The target is the mRNA interferase HigB from Gammaproteobacteria, or a portion of it, with the sequence: MHVISIKPFHEAAKKYPNRRLAIMDAYRVLRKANFKSPDEMRKVFPSLGNFKYEDKWWIVDIGGNKLRLIAFIQFMHNRMYVKHIFSHGSN

The starting design is an 88-residue minibinder with the sequence: SELRRYLVEKMREIGDAYREIIRSPDASPELREVLRDMLIIQRHALEDEDEDEDTIADKREFVEVQKEVLRKYSGNPLVRRLGKRFLQ

Co-folded model of the target and the binder:
Amino acid sequence: MHVISIKPFHEAAKKYPNRRLAIMDAYRVLRKANFKSPDEMRKVFPSLGNFKYEDKWWIVDIGGNKLRLIAFIQFMHNRMYVKHIFSHGSN
Amino acid sequence: SELRRYLVEKMREIGDAYREIIRSPDASPELREVLRDMLIIQRHALEDEDEDEDTIADKREFVEVQKEVLRKYSGNPLVRRLGKRFLQ
Repeated sequence: MHVISIKPFHEAAKKYPNRRLAIMDAYRVLRKANFKSPDEMRKVFPSLGNFKYEDKWWIVDIGGNKLRLIAFIQFMHNRMYVKHIFSHGSN
Repeated sequence: SELRRYLVEKMREIGDAYREIIRSPDASPELREVLRDMLIIQRHALEDEDEDEDTIADKREFVEVQKEVLRKYSGNPLVRRLGKRFLQ
């Protein structure tokens, strides 16, 4: 997918250096993927779910299920906007 | 930063063109949906007021995506007319 952008991944990798490789691997997997639907994405990221009753806002666990990624996803355009990456239990 | 302010202004100018296209009866439902989605993303991208290089690069990348959307739908004469000054 076209992932806008690498910035939240860099920030998460700096904040959680023991998860850096897993965080950057998630970025590479998302960049190489072409998910045409939530069902296709869920096959690679089983934790994928809607965020806050918002259509097209998604949440997924990354970094060995220690981190959460919040994104707006345009599946029909193979594009995602990553809003936040943060630890479980932080807001 | 002068560059951040330029990019923010460009994002808003392209967003205004998007709003004009959405209001047109000539825009397809698909075109309206993609432009509305991009306006949602624009709002969130504009909330980041940091001056660091990653934030500026993020805004630059978003402007390029805004232009890519205009190119993709340039088969529509209104999109071509309103997008022309951003694509040269």

The site spans several target strands and the adjoining loops and helices. Binder helix 2 lies across the target's Trp57, Phe72 and Tyr81, with salt bridges to Lys56 and Lys83. The following loop reaches target Lys7, and helix 3 contacts the target's N-terminal segment, His77 and Arg79. All structures and binding effects described here are computed, and none comes from experiment. Each variant is compared with its parent, the best design up to that point.

Once A45E is made in helix 2, the predicted interaction with the target is undermined. Ala45 only grazes target Tyr81, whereas the glutamate packs against it. The added contact does not explain the loss, although partly burying a charge may carry a cost.

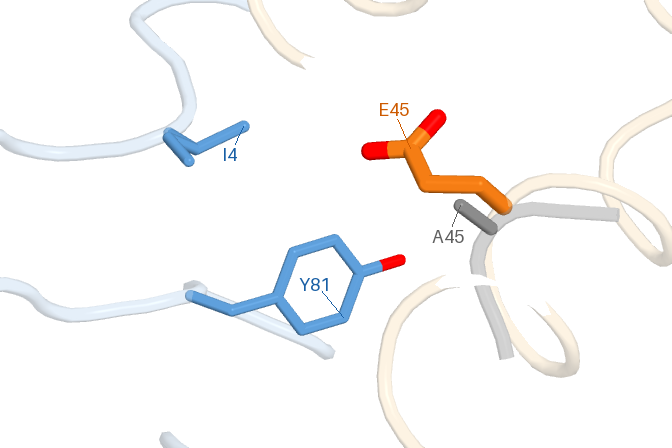
A45E beside target Ile4 and Tyr81, with the old side chain in gray, the new one in orange and target residues in blue. Dashes in these pictures mark polar contacts in a single prediction; the text counts only contacts that most of the models share.

For the T55Y variant, the computed affinity declines sharply. Thr55, in helix 3, hydrogen-bonds to target Lys7, and with tyrosine there the binder has no reliable placement. The ring is plausibly too large for a position occupied by a short hydroxyl side chain.

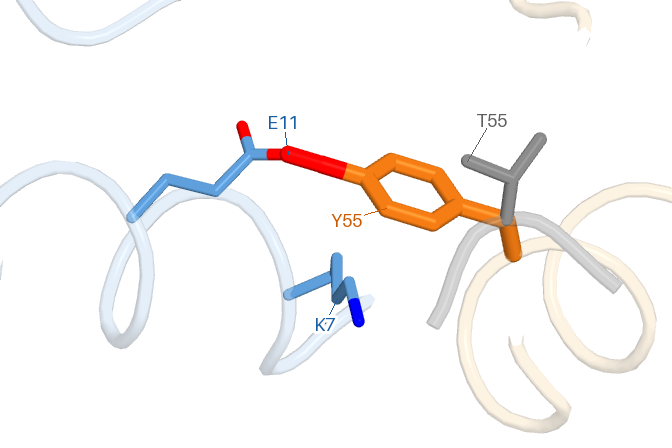
T55Y with target Lys7 and Glu11.

The sequence containing E61M and E68Y, both in helix 3, is predicted to bind far more loosely. In the parent, Glu61 hydrogen-bonds to target His2, which Glu68 scarcely reaches. Methionine is a poor substitute in such a bond, but the variant's complex is uncertain and neither mutation can be blamed alone.

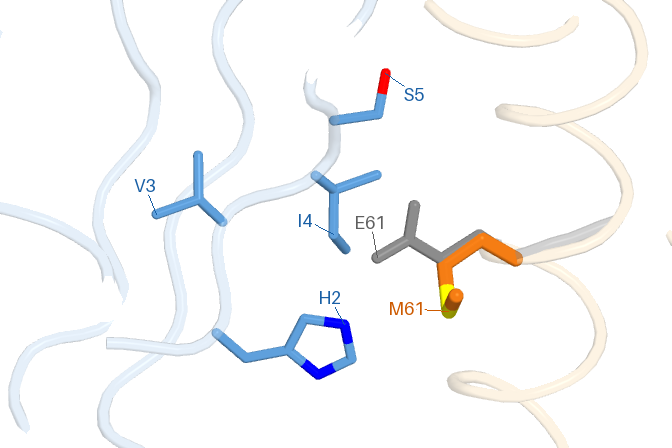
E61M laid onto the parent's pose, near target His2, Val3, Ile4 and Ser5.

With V34D in helix 2, the binder's modelled hold on the target is tighter. Valine simply rests against target His77. Aspartate keeps that contact and adds a hydrogen bond to Gln74 and a salt bridge with Arg79, suggesting that a small acid complements this polar, basic patch. Elsewhere, binder Asp50 gains a salt bridge with target Lys7. This variant becomes the parent.

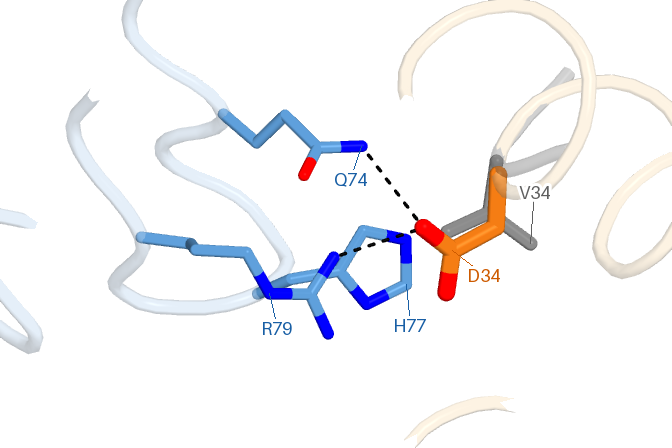
V34D among target Gln74, His77 and Arg79.

Once D48T is made in the binder's loop, the computed interaction weakens. Asp48 forms a salt bridge with target Lys7, while the neutral threonine hardly contacts it. The lost charge pairing is the likely cause.

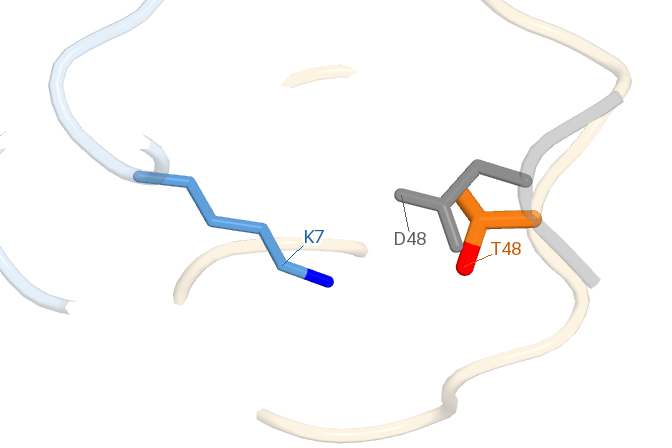
D48T next to target Lys7.

For the variant combining D37F and D48F, predicted affinity falls steeply, and no dependable complex emerges. In the parent, Asp37 of helix 2 lies against target Phe72, pairs with Lys56 and hydrogen-bonds to Gln74, while Asp48 pairs with target Lys7. Phenylalanine adds bulk and can supply none of these polar bonds, though the two effects cannot be separated.

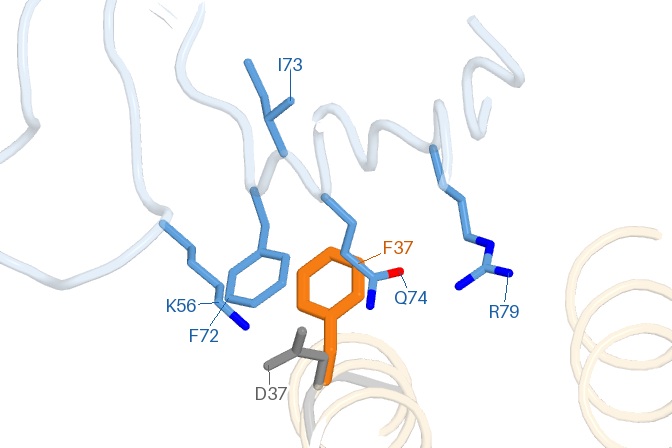
D37F laid onto the parent's pose, with target Lys56, Phe72, Gln74 and Arg79.

The sequence containing I40V and A45E, both in helix 2, is expected to bind more tightly. The smaller Val40 retains contact with target Phe72, and Glu45 again packs against target Tyr81. Since A45E alone is unfavorable in the starting design, either I40V supplies the gain or the glutamate's effect depends on its surroundings; the contacts do not say which. Both mutations are carried forward.

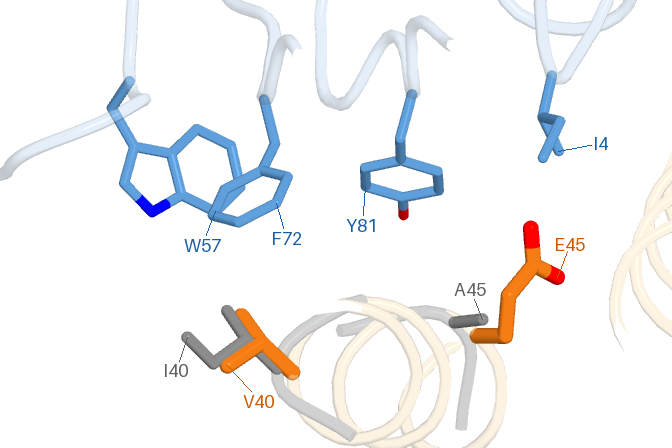
I40V and A45E with target Ile4, Trp57, Phe72 and Tyr81.

With E30Q in helix 2 and D54E in helix 3, the predicted hold is much looser. Locally little changes: residue 30 stays peripheral, and Glu54 keeps the aspartate's contacts with target Lys7 and His10. However, binder Asp34 loses its bonds to target Gln74 and Arg79, and binder Glu61 loses a salt bridge with target Arg31, so a shift in the binder's seating may be responsible.

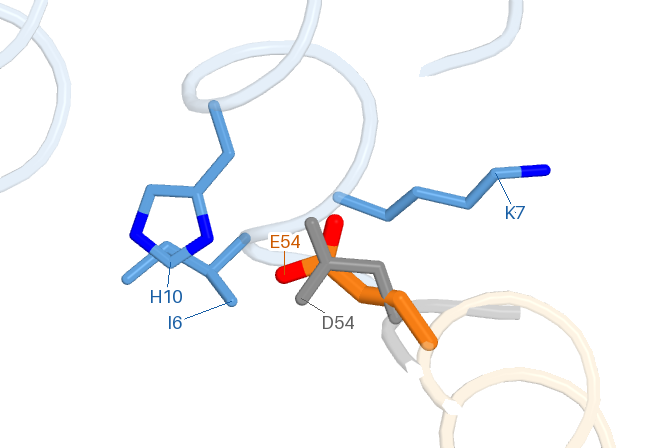
D54E beside target Ile6, Lys7 and His10.

Once D34F and K72Y are made, the modelled interaction is severely undermined and the binding geometry becomes uncertain. Phenylalanine cannot reproduce the bonds from Asp34 to target Gln74 and Arg79. Replacing Lys72 in helix 3 removes a positive charge near that arginine, but also the parent's hydrogen-bond partner for target His77.

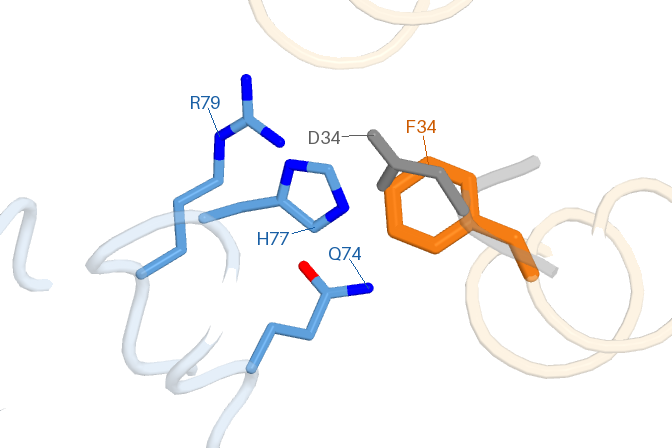
D34F with target Gln74, His77 and Arg79.

For the variant carrying D34A and M38E, computed affinity declines greatly. Ala34 gives up the bonds to target Gln74 and Arg79, and Glu38, a helical turn away, takes them over where methionine made only marginal contact. Packing against target His77 also largely disappears. Apparently the position of the acid matters as well as its partners.

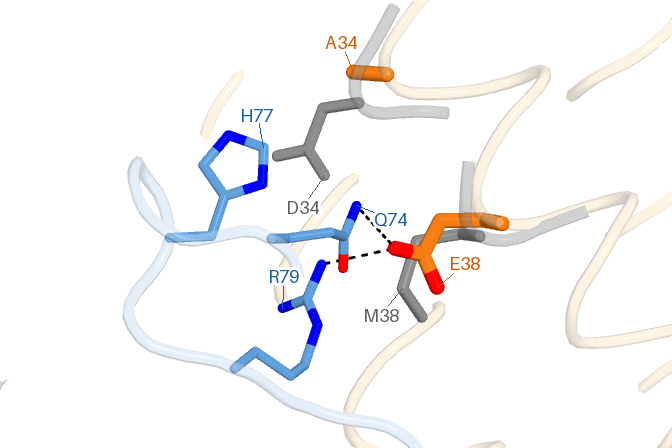
D34A and M38E facing target Gln74, His77 and Arg79.

The sequence containing D50E in the loop and E61N in helix 3 is predicted to bind more tightly. Glu50 keeps the salt bridge with target Lys7 without the aspartate's close approach to target Glu11. Asn61 exchanges bonds to target His2 and Arg31 for a hydrogen bond to the Ile4 backbone. Binder Glu45, Asp52 and Asp58 also gain bonds to target Tyr81, Lys7 and the Ile6 backbone, respectively. Reduced repulsion and backbone recognition may both contribute, and the pair joins the parent.

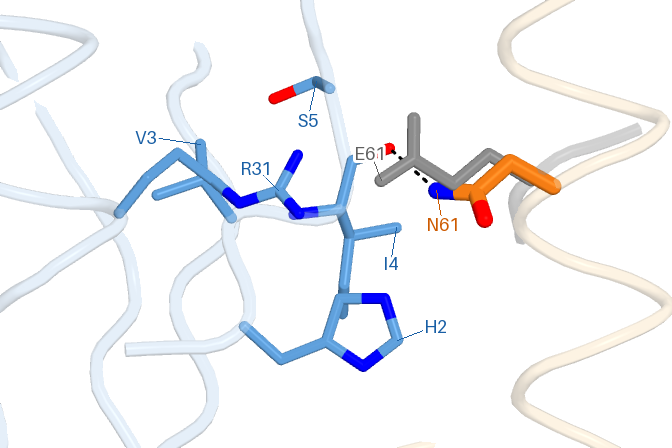
E61N with target His2, Val3, Ile4, Ser5 and Arg31.

With D34A and D52K, the computed hold is far looser, and the binder cannot be placed with confidence. Alanine removes the acid facing target Arg79, while lysine reverses a loop charge that pairs with target Lys7. Either change could erode charge complementarity.

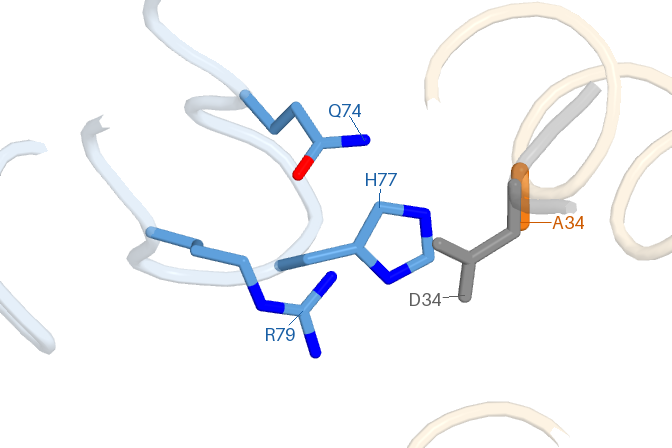
D34A near target Gln74, His77 and Arg79.

Once E33R and I41L are made in helix 2, the predicted interaction is greatly weakened. In the parent, Glu33 pairs with target Lys56, and Ile41 sits against target Phe72 and Tyr81. Arginine may repel the lysine and leucine may fit the rings differently, but there is no trustworthy structure in which to check either idea.

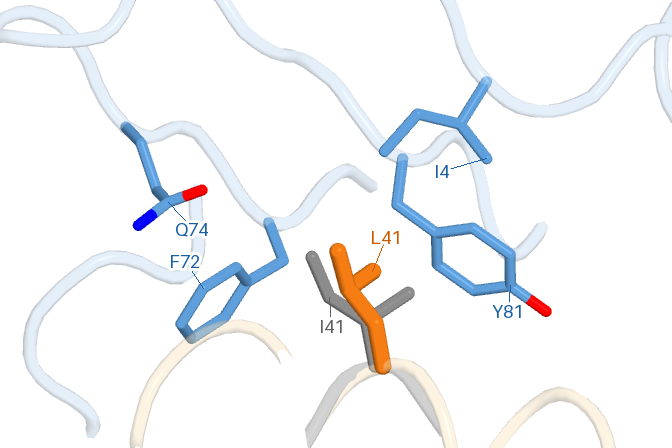
I41L laid onto the parent's pose, among target Ile4, Phe72, Gln74 and Tyr81.

For the variant with D34V and D58N, modelled affinity drops markedly. The restored valine touches target His77 but makes none of the aspartate's polar bonds. In helix 3, Asn58 keeps the hydrogen bond to the target backbone at Ile6 and loses that at Lys7. The result agrees with the earlier benefit of V34D, although D58N may share the blame.

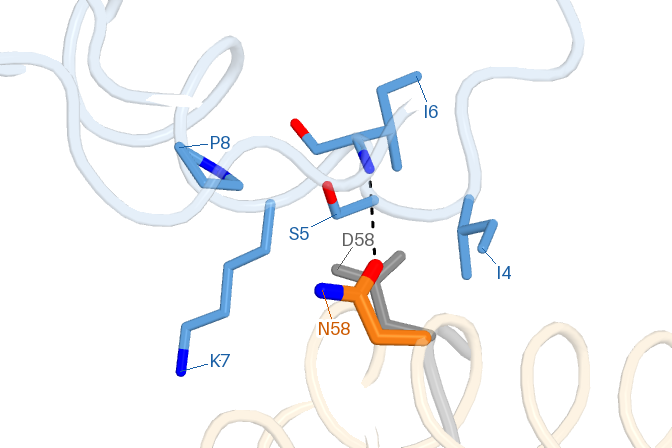
D58N alongside the target segment from Ile4 to Pro8.

The sequence containing D54Q and K72S is expected to bind much more loosely, and its pose is unresolved. The parent's Asp54 and Lys72 hydrogen-bond to target His10 and His77, respectively, so the mutations may loosen helix 3 at widely separated points.

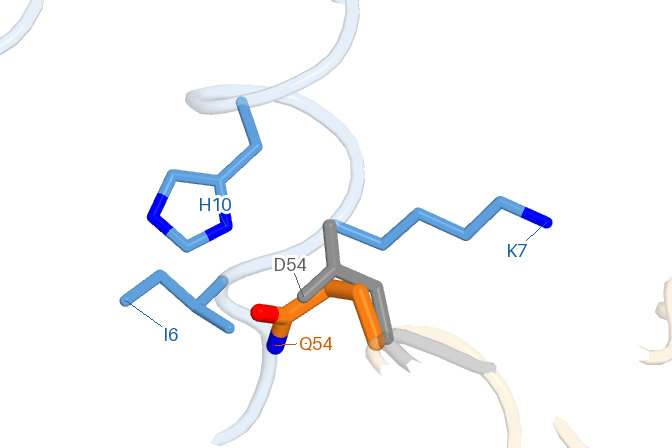
D54Q laid onto the parent's pose, with target Ile6, Lys7 and His10.

With M38W in helix 2, the predicted hold is far looser. Tryptophan makes more contact than methionine, lying against target Ile4 and Arg79 and hydrogen-bonding to Gln74. Yet binder Phe62 and Val65 lose contact with that isoleucine, and binder Asp34 loses its hydrogen bond to target His77. The large ring seems to make room by displacing its neighbors.

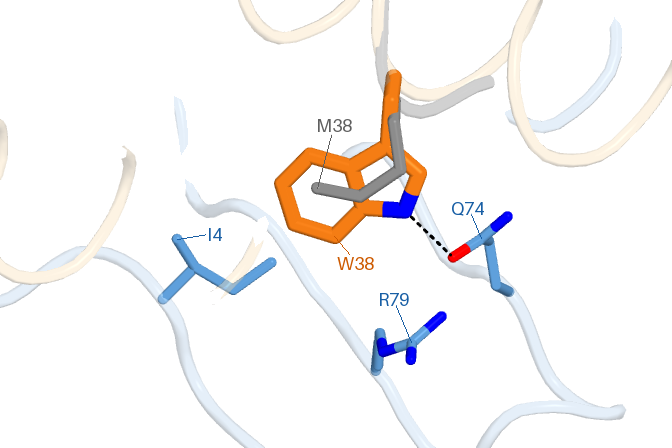
M38W beside target Ile4, Gln74 and Arg79.

The best design overall carries V34D, I40V, A45E, D50E and E61N, and is predicted to bind far better than the start. Its sequence is: SELRRYLVEKMREIGDAYREIIRSPDASPELREDLRDMLVIQRHELEDEEEDEDTIADKRNFVEVQKEVLRKYSGNPLVRRLGKRFLQ

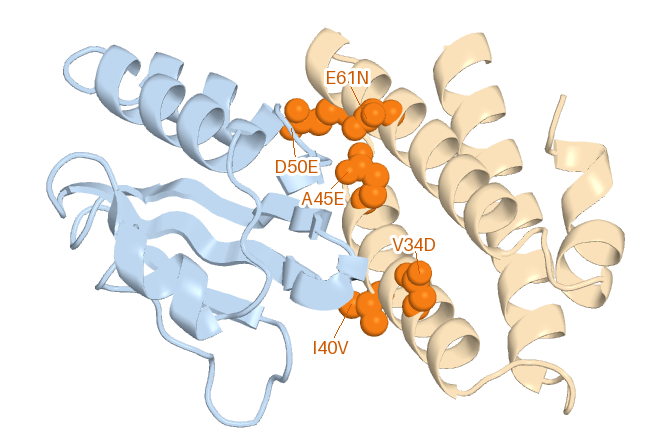
The final complex, with the target in pale blue, the binder in pale orange and side chains that differ from the start as orange spheres.

The predictions favor a binder with a compact hydrophobic center flanked by well-placed acids. The clearest preferences, each tested alone, are for Asp34 facing target Gln74, His77 and Arg79, and for Asp48 and the small, polar Thr55 at target Lys7. Evidence from paired mutations is less direct. It supports branched aliphatic side chains at binder positions 40 and 41 against target Phe72, acids at 33 and 37 for target Lys56, and acids at 50 and 52 for target Lys7. Along helix 3, it supports short polar side chains at 54, 58 and 61 for target His10 and the N-terminal backbone, with Lys72 reaching target His77.

The predictions disfavor removing, reversing or relocating the acids that face target Lys7, Lys56 and Arg79. They also disfavor large aromatic residues at binder positions 38 and 55, even where, as at 38, the ring adds contacts of its own.